# Designing a nanobody against 8-oxo-dGTP diphosphatase

The target was 8-oxo-dGTP diphosphatase from *Paenibacillus cremeus*.

Target sequence: MILGSDKMQLVVGAVIYNSDTDRFLCGKRYKYNKWEFIGGKVEEDETPEEALRREVIEEIGCEVKVGDMVKDVQHDNIRLLTYMCDIELGKPVLYEHEALAWIKRDELWMYDFLEADIPTVRELMEWV

Starting nanobody, numbered sequentially along the chain: EVQLVESGGGLVQAGGSLRLSCVASGIDLGDGWNAWYRQPPGNERDWVATIYGGEAAYADSVKGRFTVSRDNAKNTLYLQMNSLEPEDTATYYCWDAEEEIWGQGTLVTVSS

Computed backbone of the complex, before any changes:
Amino acid sequence: MILGSDKMQLVVGAVIYNSDTDRFLCGKRYKYNKWEFIGGKVEEDETPEEALRREVIEEIGCEVKVGDMVKDVQHDNIRLLTYMCDIELGKPVLYEHEALAWIKRDELWMYDFLEADIPTVRELMEWV
Amino acid sequence: EVQLVESGGGLVQAGGSLRLSCVASGIDLGDGWNAWYRQPPGNERDWVATIYGGEAAYADSVKGRFTVSRDNAKNTLYLQMNSLEPEDTATYYCWDAEEEIWGQGTLVTVSS
């Protein structure tokens, strides 16, 4: 019996924060019609931080500084690690998402996030 | 033990109305962050409405037809559903952000 065959899919999410406005950059996906933090799957031979930087560049064209973890969430067959991030270079470009929005911390509850992202949203709102 | 228990679902004809209730025990709902979600048969759970403090937000598909409210004296979250359509058929769940818990759901079936 191969024990490693039941491994969860590792995914990362960038909690891109603007401290001047207390806003988070989020994107809405066509496929699910739901909001998410920018991110994607961790590839083989990649660290979570490397995957996060790669996904943010690919999806919105920005370089980010990766900060502390916000949440480690298990949902279905995925394990989602979310990290605080700051944009160091670039302005967000709509490459893959239906929409991008800078959402105020106290307005996050108004948006329909992917279920896996909800624990992170709650943490951000409760941590005032 | 903290629990959320939904009730008020059932079979209703299109154009009709229902009011769902979600009674909380083990916590006070207060001015907290609570929501209604729904899961259509064979589909993912969709957001319906949220109440936080004295404010509410709604999915576009239910805006103007559904109203979320809370009665703190009864520790109960409500969803008033008017002008129901067959597409509103789903199991409806209430949710509490503080405890990260869901109710067990109540089935709403809207027939044409």
């Amino acid at each position: 019996m191969i024990l490693g065959s039941d491994k969860m899919q590792l995914v990362v999410g960038a909690v891109i924060y603007n401290s001047d406005t207390d806003r988070f950059l989020c994107g809405k996906r066509y496929k699910y019609n739901k909001w998410e933090f920018i991110g994607g799957k961790v590839e083989e031979d990649e660290t979570p931080e490397e995957a996060l930087r790669r996904e943010v560049i690919e999806e919105i064209g920005c370089e980010v500084k990766v900060g502390d973890m916000v949440k480690d969430v298990q949902h279905d067959n995925i394990r989602l690690l979310t990290y605080m991030c700051d944009i160091e270079l670039g302005k967000p470009v709509l490459y893959e998402h239906e929409a991008l929005a800078w959402i105020k911390r106290d307005e996050l509850w108004m948006y329909d996030f992917l279920e896996a992202d909800i624990p992170t949203v709650r943490e951000l709102m409760e941590w005032v | 033990e903290v629990q959320l228990v939904e009730s008020g679902g059932g079979l209703v004809q299109a154009g009709g109305s229902l009011r769902l209730s979600c009674v909380a025990s083990g916590i006070d709902l207060g001015d907290g962050w609570n929501a209604w979600y729904r899961q259509p048969p064979g589909n993912e759970r969709d957001w319906v409405a949220t109440i936080y403090g004295g404010e509410a937000a709604y999915a576009d598909s239910v805006k103007g037809r559904f109203t979320v409210s809370r009665d703190n004296a009864k520790n109960t979250l409500y969803l008033q559903m008017n002008s129901l359509e067959p597409e509103d058929t789903a199991t409806y769940y209430c949710w509490d952000a503080e405890e990260e818990i869901w109710g067990q759901g109540t089935l709403v079936t809207v027939s044409s």

All structures and binding effects described here were computed, not measured.

## Design 1: Ala57Gln

Ala57, in the nanobody's CDR2 loop, rested against the target's Trp109 and Met110. Against the starting design, Ala57Gln likely lost on predicted binding.

The variant had no reliable modelled position on the target. A long, polar glutamine may have been a poor match for those hydrophobic neighbours. The starting sequence remained the working design.

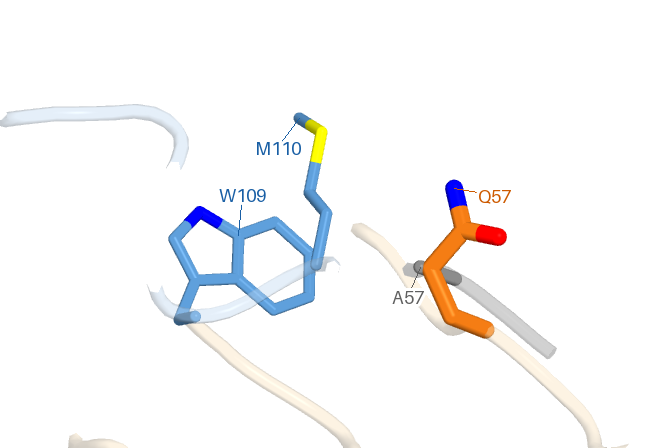
Ala57Gln beside target Trp109 and Met110, with the old side chain gray, the new one orange and the target's residues blue. Dashes in these pictures mark polar contacts in a single prediction; the text follows the consensus of the predictions, so the two can differ.

## Design 2: Thr50Leu/Ala57Phe/Ala97Gln

Thr50 and Ala57 both touched target Trp109, and Ala57 also reached Met110. In CDR3, Ala97 lay against target Arg122 and made a backbone hydrogen bond to it. The three substitutions reduced predicted affinity and were dropped.

No convincing complex emerged. Each new side chain was larger, so crowding was plausible, but no single substitution could be blamed.

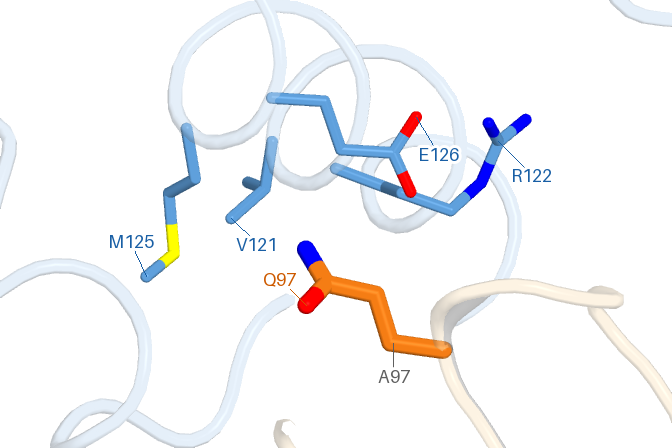
Ala97Gln, overlaid on the earlier pose, near target Val121, Arg122, Met125 and Glu126.

## Design 3: Tyr52Asp/Glu98Tyr

Tyr52 in CDR2 leaned on the target's Trp109 and Met125, while Glu98 in CDR3 only grazed its Arg122 and Glu126. Taken together, Tyr52Asp/Glu98Tyr appeared to disfavor modelled binding, and neither was kept.

The nanobody's placement became uncertain. A short, charged aspartate would probably cover a hydrophobic surface poorly, although Glu98Tyr may also have contributed.

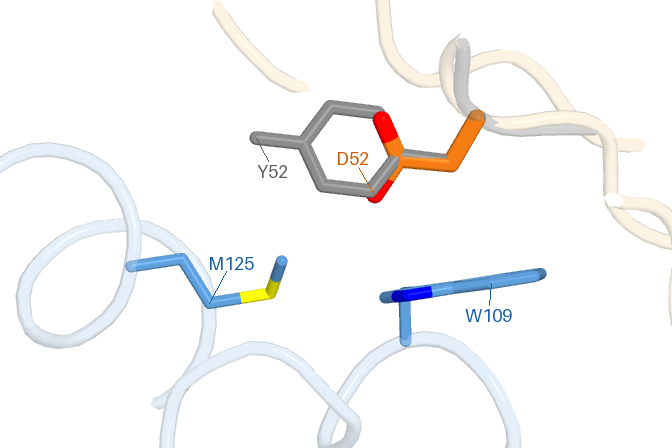
Tyr52Asp, overlaid on the earlier pose, with target Trp109 and Met125.

## Design 4: Trp33Leu/Ala57Ile/Ala97Leu

Trp33 in CDR1 spread across the target's Trp109, Val121, Arg122 and Met125. Ala57 sat on target Trp109 and Met110, and Ala97 on Arg122. Against the target, the triple variant was predicted to perform worse than the working design, and it was set aside.

There was no dependable structure to inspect. Leucine probably could not span the surface that tryptophan had covered, but that effect was not separated from the other two substitutions.

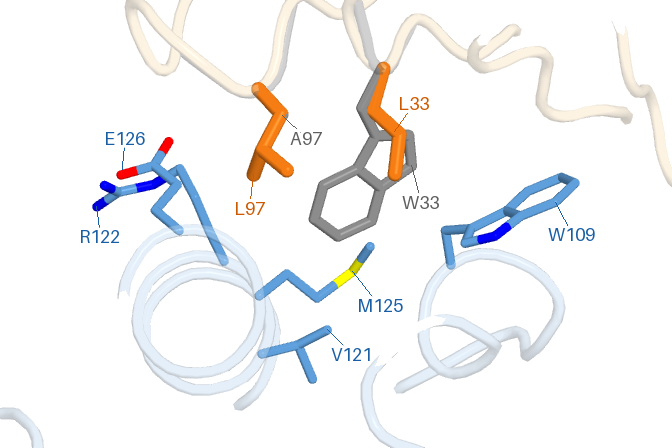
Trp33Leu and Ala97Leu, overlaid on the earlier pose, near target Trp109, Val121, Arg122 and Met125.

## Design 5: Glu55Asp

Glu55 in CDR2 lay against target Trp109. The Glu55Asp form of the binder was expected to grip the target about as tightly, and the working design stayed unchanged.

Aspartate kept both the negative charge and the Trp109 contact, which may explain the tie. Elsewhere, the nanobody's framework Arg45 lost its backbone hydrogen bond to target Lys34 at no evident cost.

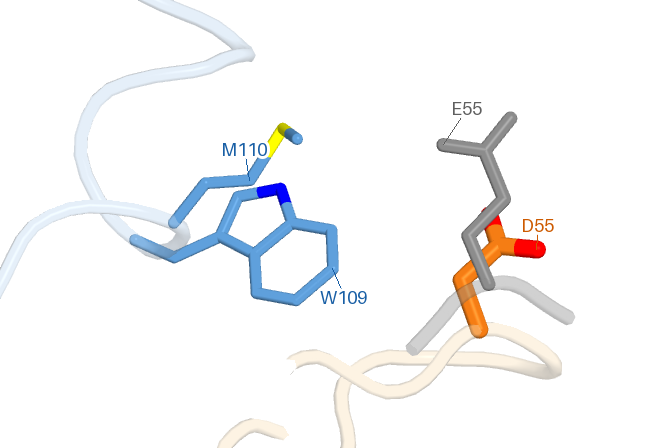
Glu55Asp next to target Trp109 and Met110.

## Design 6: Tyr52Lys/Ala56Val

Tyr52 covered target Trp109 and Met125, while its CDR2 neighbour Ala56 only brushed Trp109. The computed call on Tyr52Lys/Ala56Val: better. The pair entered the working design.

Lys52 kept the tyrosine's partners, presumably through the hydrocarbon part of its side chain, and Val56 stayed peripheral. The nanobody's Trp47 gained contact with target Met110, and its Glu98 made a backbone hydrogen bond to target Arg122. Less favorably, binder Asp46 approached the similarly charged target Asp112. Neither substitution could be credited alone.

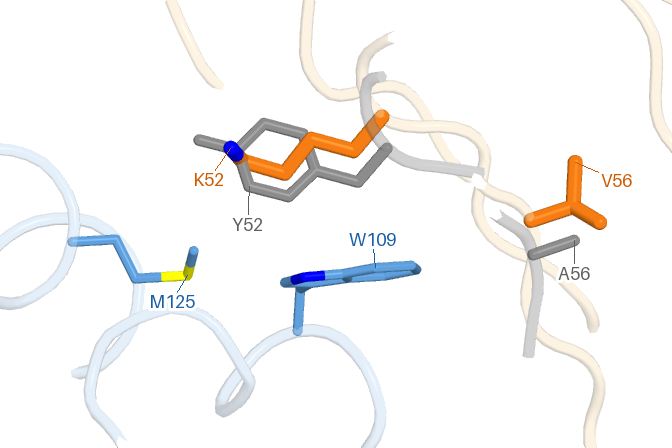
Tyr52Lys/Ala56Val with target Trp109 and Met125.

## Design 7: Lys52Gly

This substitution removed the side chain that lay along target Trp109 and Met125. Against the working design, Lys52Gly likely lost on predicted binding by a wide margin, so lysine stayed.

The variant could not be placed with confidence. Tyrosine and lysine had both reached this patch, whereas designs with aspartate or glycine fared poorly, suggesting that position 52 needed length and nonpolar surface.

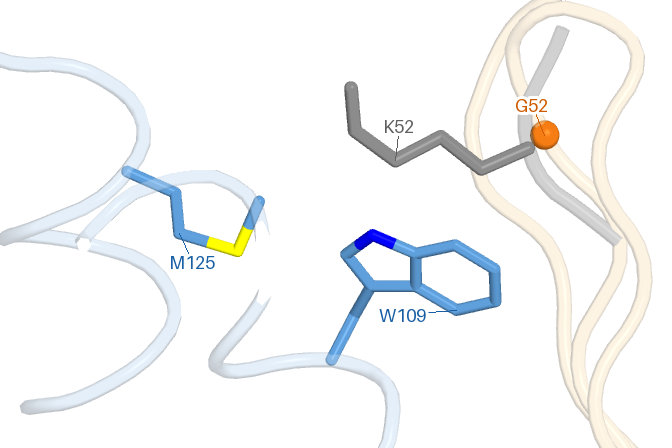
Lys52Gly, overlaid on the earlier pose, beside target Trp109 and Met125.

## Design 8: Ala57Phe

Ala57 still nestled against target Trp109 and Met110, and phenylalanine now replaced it with no accompanying change. The Ala57Phe substitution sharply reduced predicted affinity and was discarded.

No trustworthy binding arrangement was found. An aromatic ring suits tryptophan and methionine chemically, so the likelier problem was too much bulk for the available space.

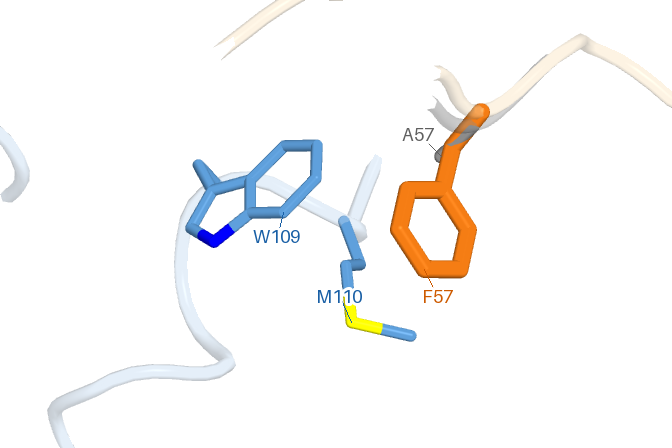
Ala57Phe with target Trp109 and Met110.

## Design 9: Glu100Gln

Glu100 in CDR3 pressed against target Arg122 and formed a salt bridge with it. Taken on its own, Glu100Gln appeared to strongly disfavor modelled binding, and glutamate was retained.

The geometry of the complex became doubtful. Glutamine has nearly the same shape as glutamate but no charge, so it probably gave up the salt bridge while offering nothing in exchange.

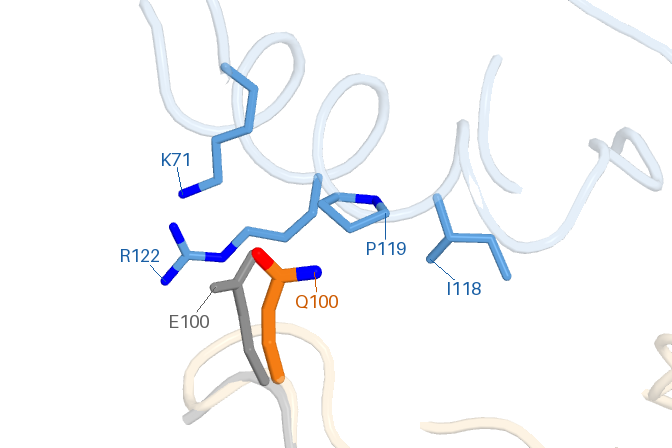
Glu100Gln, overlaid on the earlier pose, among target Lys71, Ile118, Pro119 and Arg122.

## Design 10: Ile51Thr

Ile51 in CDR2 had no consistent contact with the target. The Ile51Thr variant was predicted to perform better than the working design and took its place.

Thr51 only skimmed target Trp109, but contacts shifted elsewhere. The nanobody's Trp33 reached target Ile118, while its framework Tyr37 left Ile118 and hydrogen-bonded to target Asp112. Binder Arg45 lost its backbone hydrogen bond to target Lys34 and its salt bridge with Glu115. The benefit therefore seemed indirect, perhaps because a smaller residue let the nanobody settle differently.

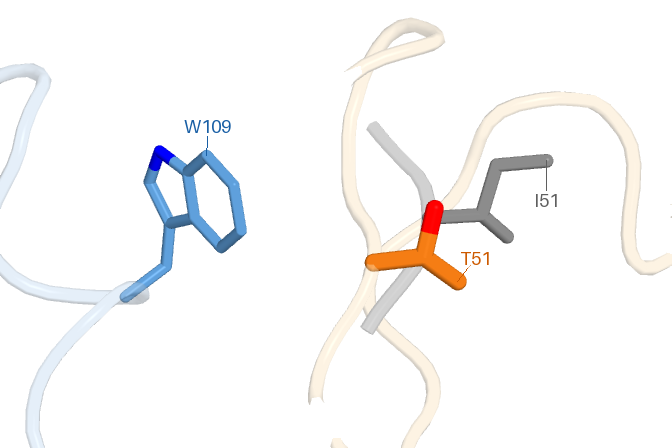
Ile51Thr near target Trp109.

## Design 11: Ala97Trp

Ala97 was linked to target Arg122 by a backbone hydrogen bond. The Ala97Trp form of the binder was expected to grip the target far less tightly, and it was not carried forward.

The modelled complex was too uncertain to show new contacts. In these surroundings, which included the nanobody's own Trp95 and Glu100, there may have been no room for another large ring.

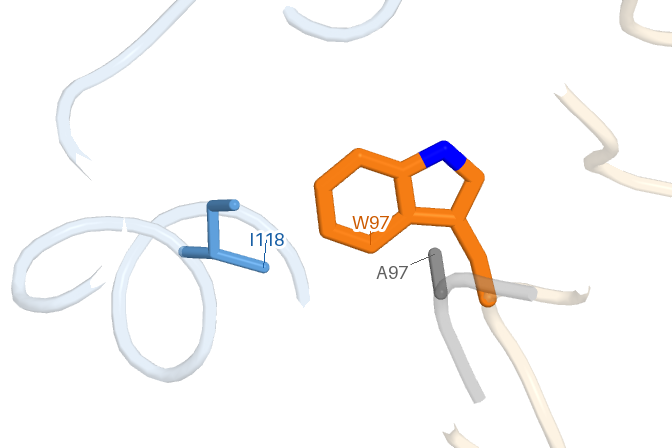
Ala97Trp beside target Ile118.

## Design 12: Trp33Phe

By now Trp33 touched the target's Trp109, Ile118, Val121, Arg122 and Met125. The computed call on Trp33Phe: far worse. Tryptophan stayed.

The variant found no clear seat on the target. As with leucine in design 4, a smaller hydrophobic side chain seemed inadequate, and keeping an aromatic ring was not enough. The full breadth of tryptophan's indole probably mattered.

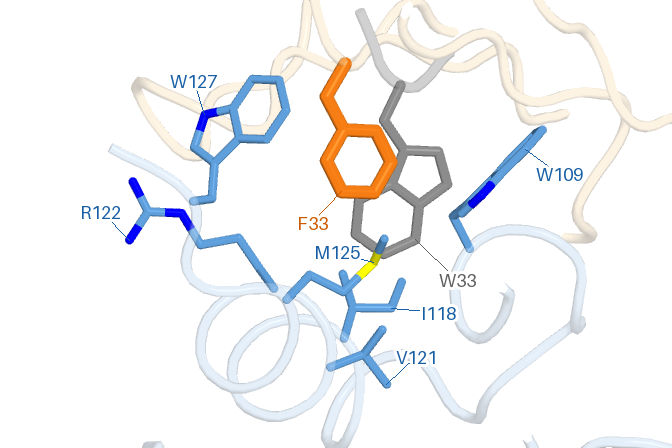
Trp33Phe among target Trp109, Ile118, Val121, Arg122 and Met125.

## Design 13: Thr51Trp

Thr51 made only glancing contact with target Trp109. Against the working design, Thr51Trp likely lost on predicted binding, so threonine was kept.

Trp51 had no lasting target contact, and the shifts of design 10 were reversed. Binder Arg45 rejoined target Lys34 and Glu115, binder Tyr37 traded target Asp112 for Ile118, and binder Trp33 lost Ile118. Isoleucine and tryptophan, both larger and more hydrophobic than threonine, thus seemed to promote the same less favorable seating.

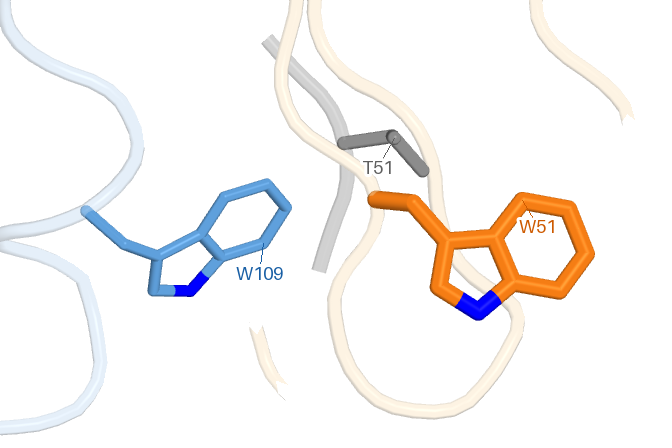
Thr51Trp near target Trp109.

## Design 14: Glu98Val

Glu98 lay at the edge of the interface, scarcely touching target Arg122. The Glu98Val substitution reduced predicted affinity and was dropped.

Valine touched Arg122 just as lightly, while binder Trp33 lost contact with target Ile118. The local contacts did not explain the result, though removing a negative charge near the arginine may have weakened their attraction.

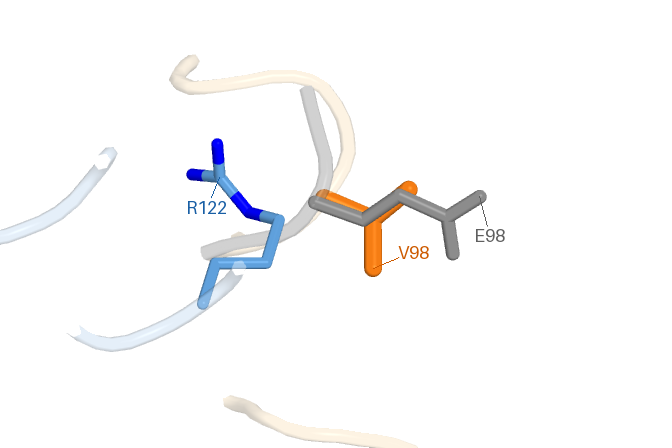
Glu98Val next to target Arg122.

## Design 15: Glu100Leu

Leucine replaced the CDR3 glutamate that lay against target Arg122 in a salt bridge. Taken on its own, Glu100Leu appeared to favor modelled binding, and it joined the working design.

Leu100 gave up Arg122 and settled against target Ile118 and Pro119. Glutamine had also removed the charge, albeit in an earlier background, but remained polar. The salt bridge was apparently dispensable when hydrophobic packing replaced it.

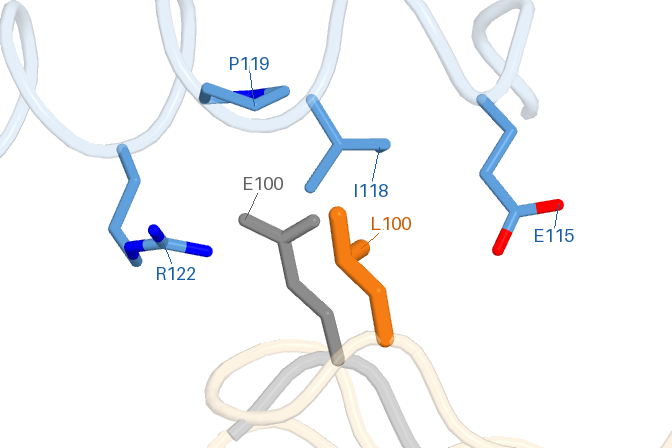
Glu100Leu with target Glu115, Ile118, Pro119 and Arg122.

## Design 16: Glu55Gly

Glu55 still rested on target Trp109. Against the target, the Glu55Gly variant was predicted to perform better than the working design, and it was adopted.

Gly55 hardly touched Trp109, and no new contact accounted for the gain. Since aspartate had made little difference, the benefit may have come from removing a charge beside a hydrophobic patch, or from glycine's freedom to ease the CDR2 turn.

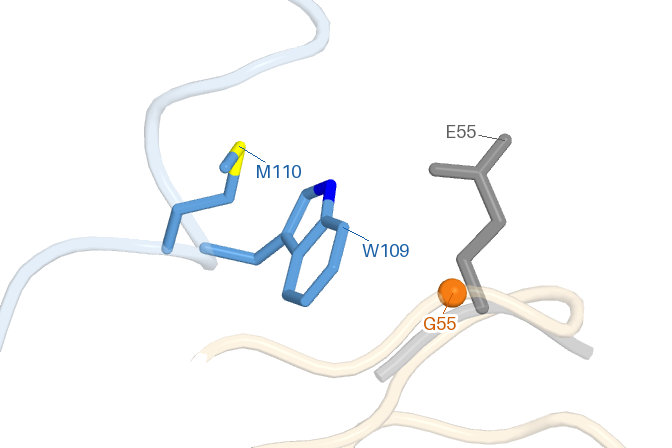
Glu55Gly beside target Trp109 and Met110.

## Design 17: Ala57Val/Trp95Val/Ala97Trp

Ala57 now contacted target Met110. In CDR3, Trp95 lay on target Ile118, and Ala97 only grazed Ile118 and Arg122. The Ala57Val/Trp95Val/Ala97Trp form was expected to grip the target more tightly and became the working design.

Val57 kept the Met110 contact, while Val95 had no persistent partner. Trp97 lay against target Glu115 and Ile118 and made a backbone hydrogen bond to Arg122. New hydrogen bonds joined binder Trp33 to the backbone of target Trp109, and binder Trp102 to target Glu115. Binder Glu98 exchanged a salt bridge it had by then formed with Arg122 for a backbone hydrogen bond.

Ala97Trp alone had fared very poorly, so shrinking residue 95 may have made room for the ring. That remained an inference, because positions 55, 57 and 100 also differed from design 11.

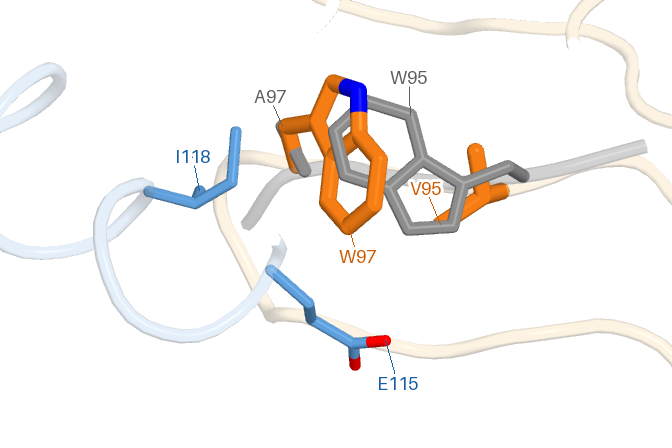
Trp95Val and Ala97Trp with target Glu115 and Ile118.

## The final design

Design 17 was the best overall, with far better predicted binding than the start and a confidently modelled interface. It carried Ile51Thr/Tyr52Lys/Glu55Gly/Ala56Val/Ala57Val/Trp95Val/Ala97Trp/Glu100Leu.

Final sequence: EVQLVESGGGLVQAGGSLRLSCVASGIDLGDGWNAWYRQPPGNERDWVATTKGGGVVYADSVKGRFTVSRDNAKNTLYLQMNSLEPEDTATYYCVDWEELIWGQGTLVTVSS

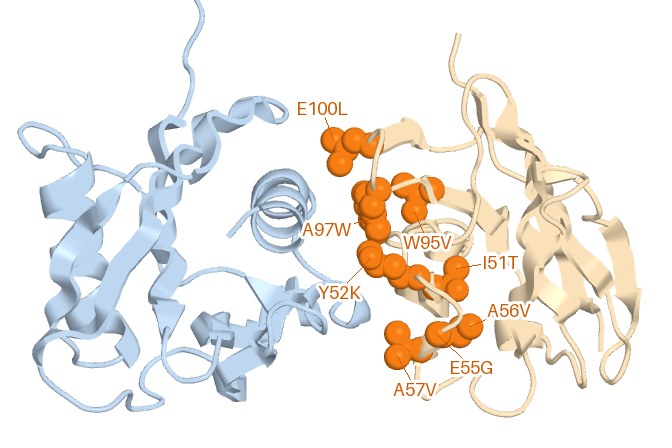
The final complex, with the target pale blue, the binder pale orange and the side chains that differ from the start as orange spheres.

## What this target wants from a binder

The predictions favored close, largely hydrophobic coverage of the target's helical surface at Trp109, Met110, Ile118, Val121, Arg122 and Met125. The nanobody's Trp33 was central, supported by Thr50 and a long side chain at 52. Position 57 suited a small hydrophobic residue, either alanine or, in the final combination, valine.

Around target Ile118, the favored binder had leucine at 100 and tryptophan at 97, the latter only in a design that also had valine at 95. Hydrogen bonds completed the interface, from binder Tyr37 to target Asp112, from binder Trp102 to target Glu115, and from the binder's backbone at 97 and 98 to target Arg122. At the margins, the predictions preferred Thr51, Gly55 and Glu98.

They argued against shrinking binder residues 33 or 52, placing bulk at 51, putting glutamine or phenylalanine at 57, using glutamine at 100, and enlarging 97 while Trp95 remained.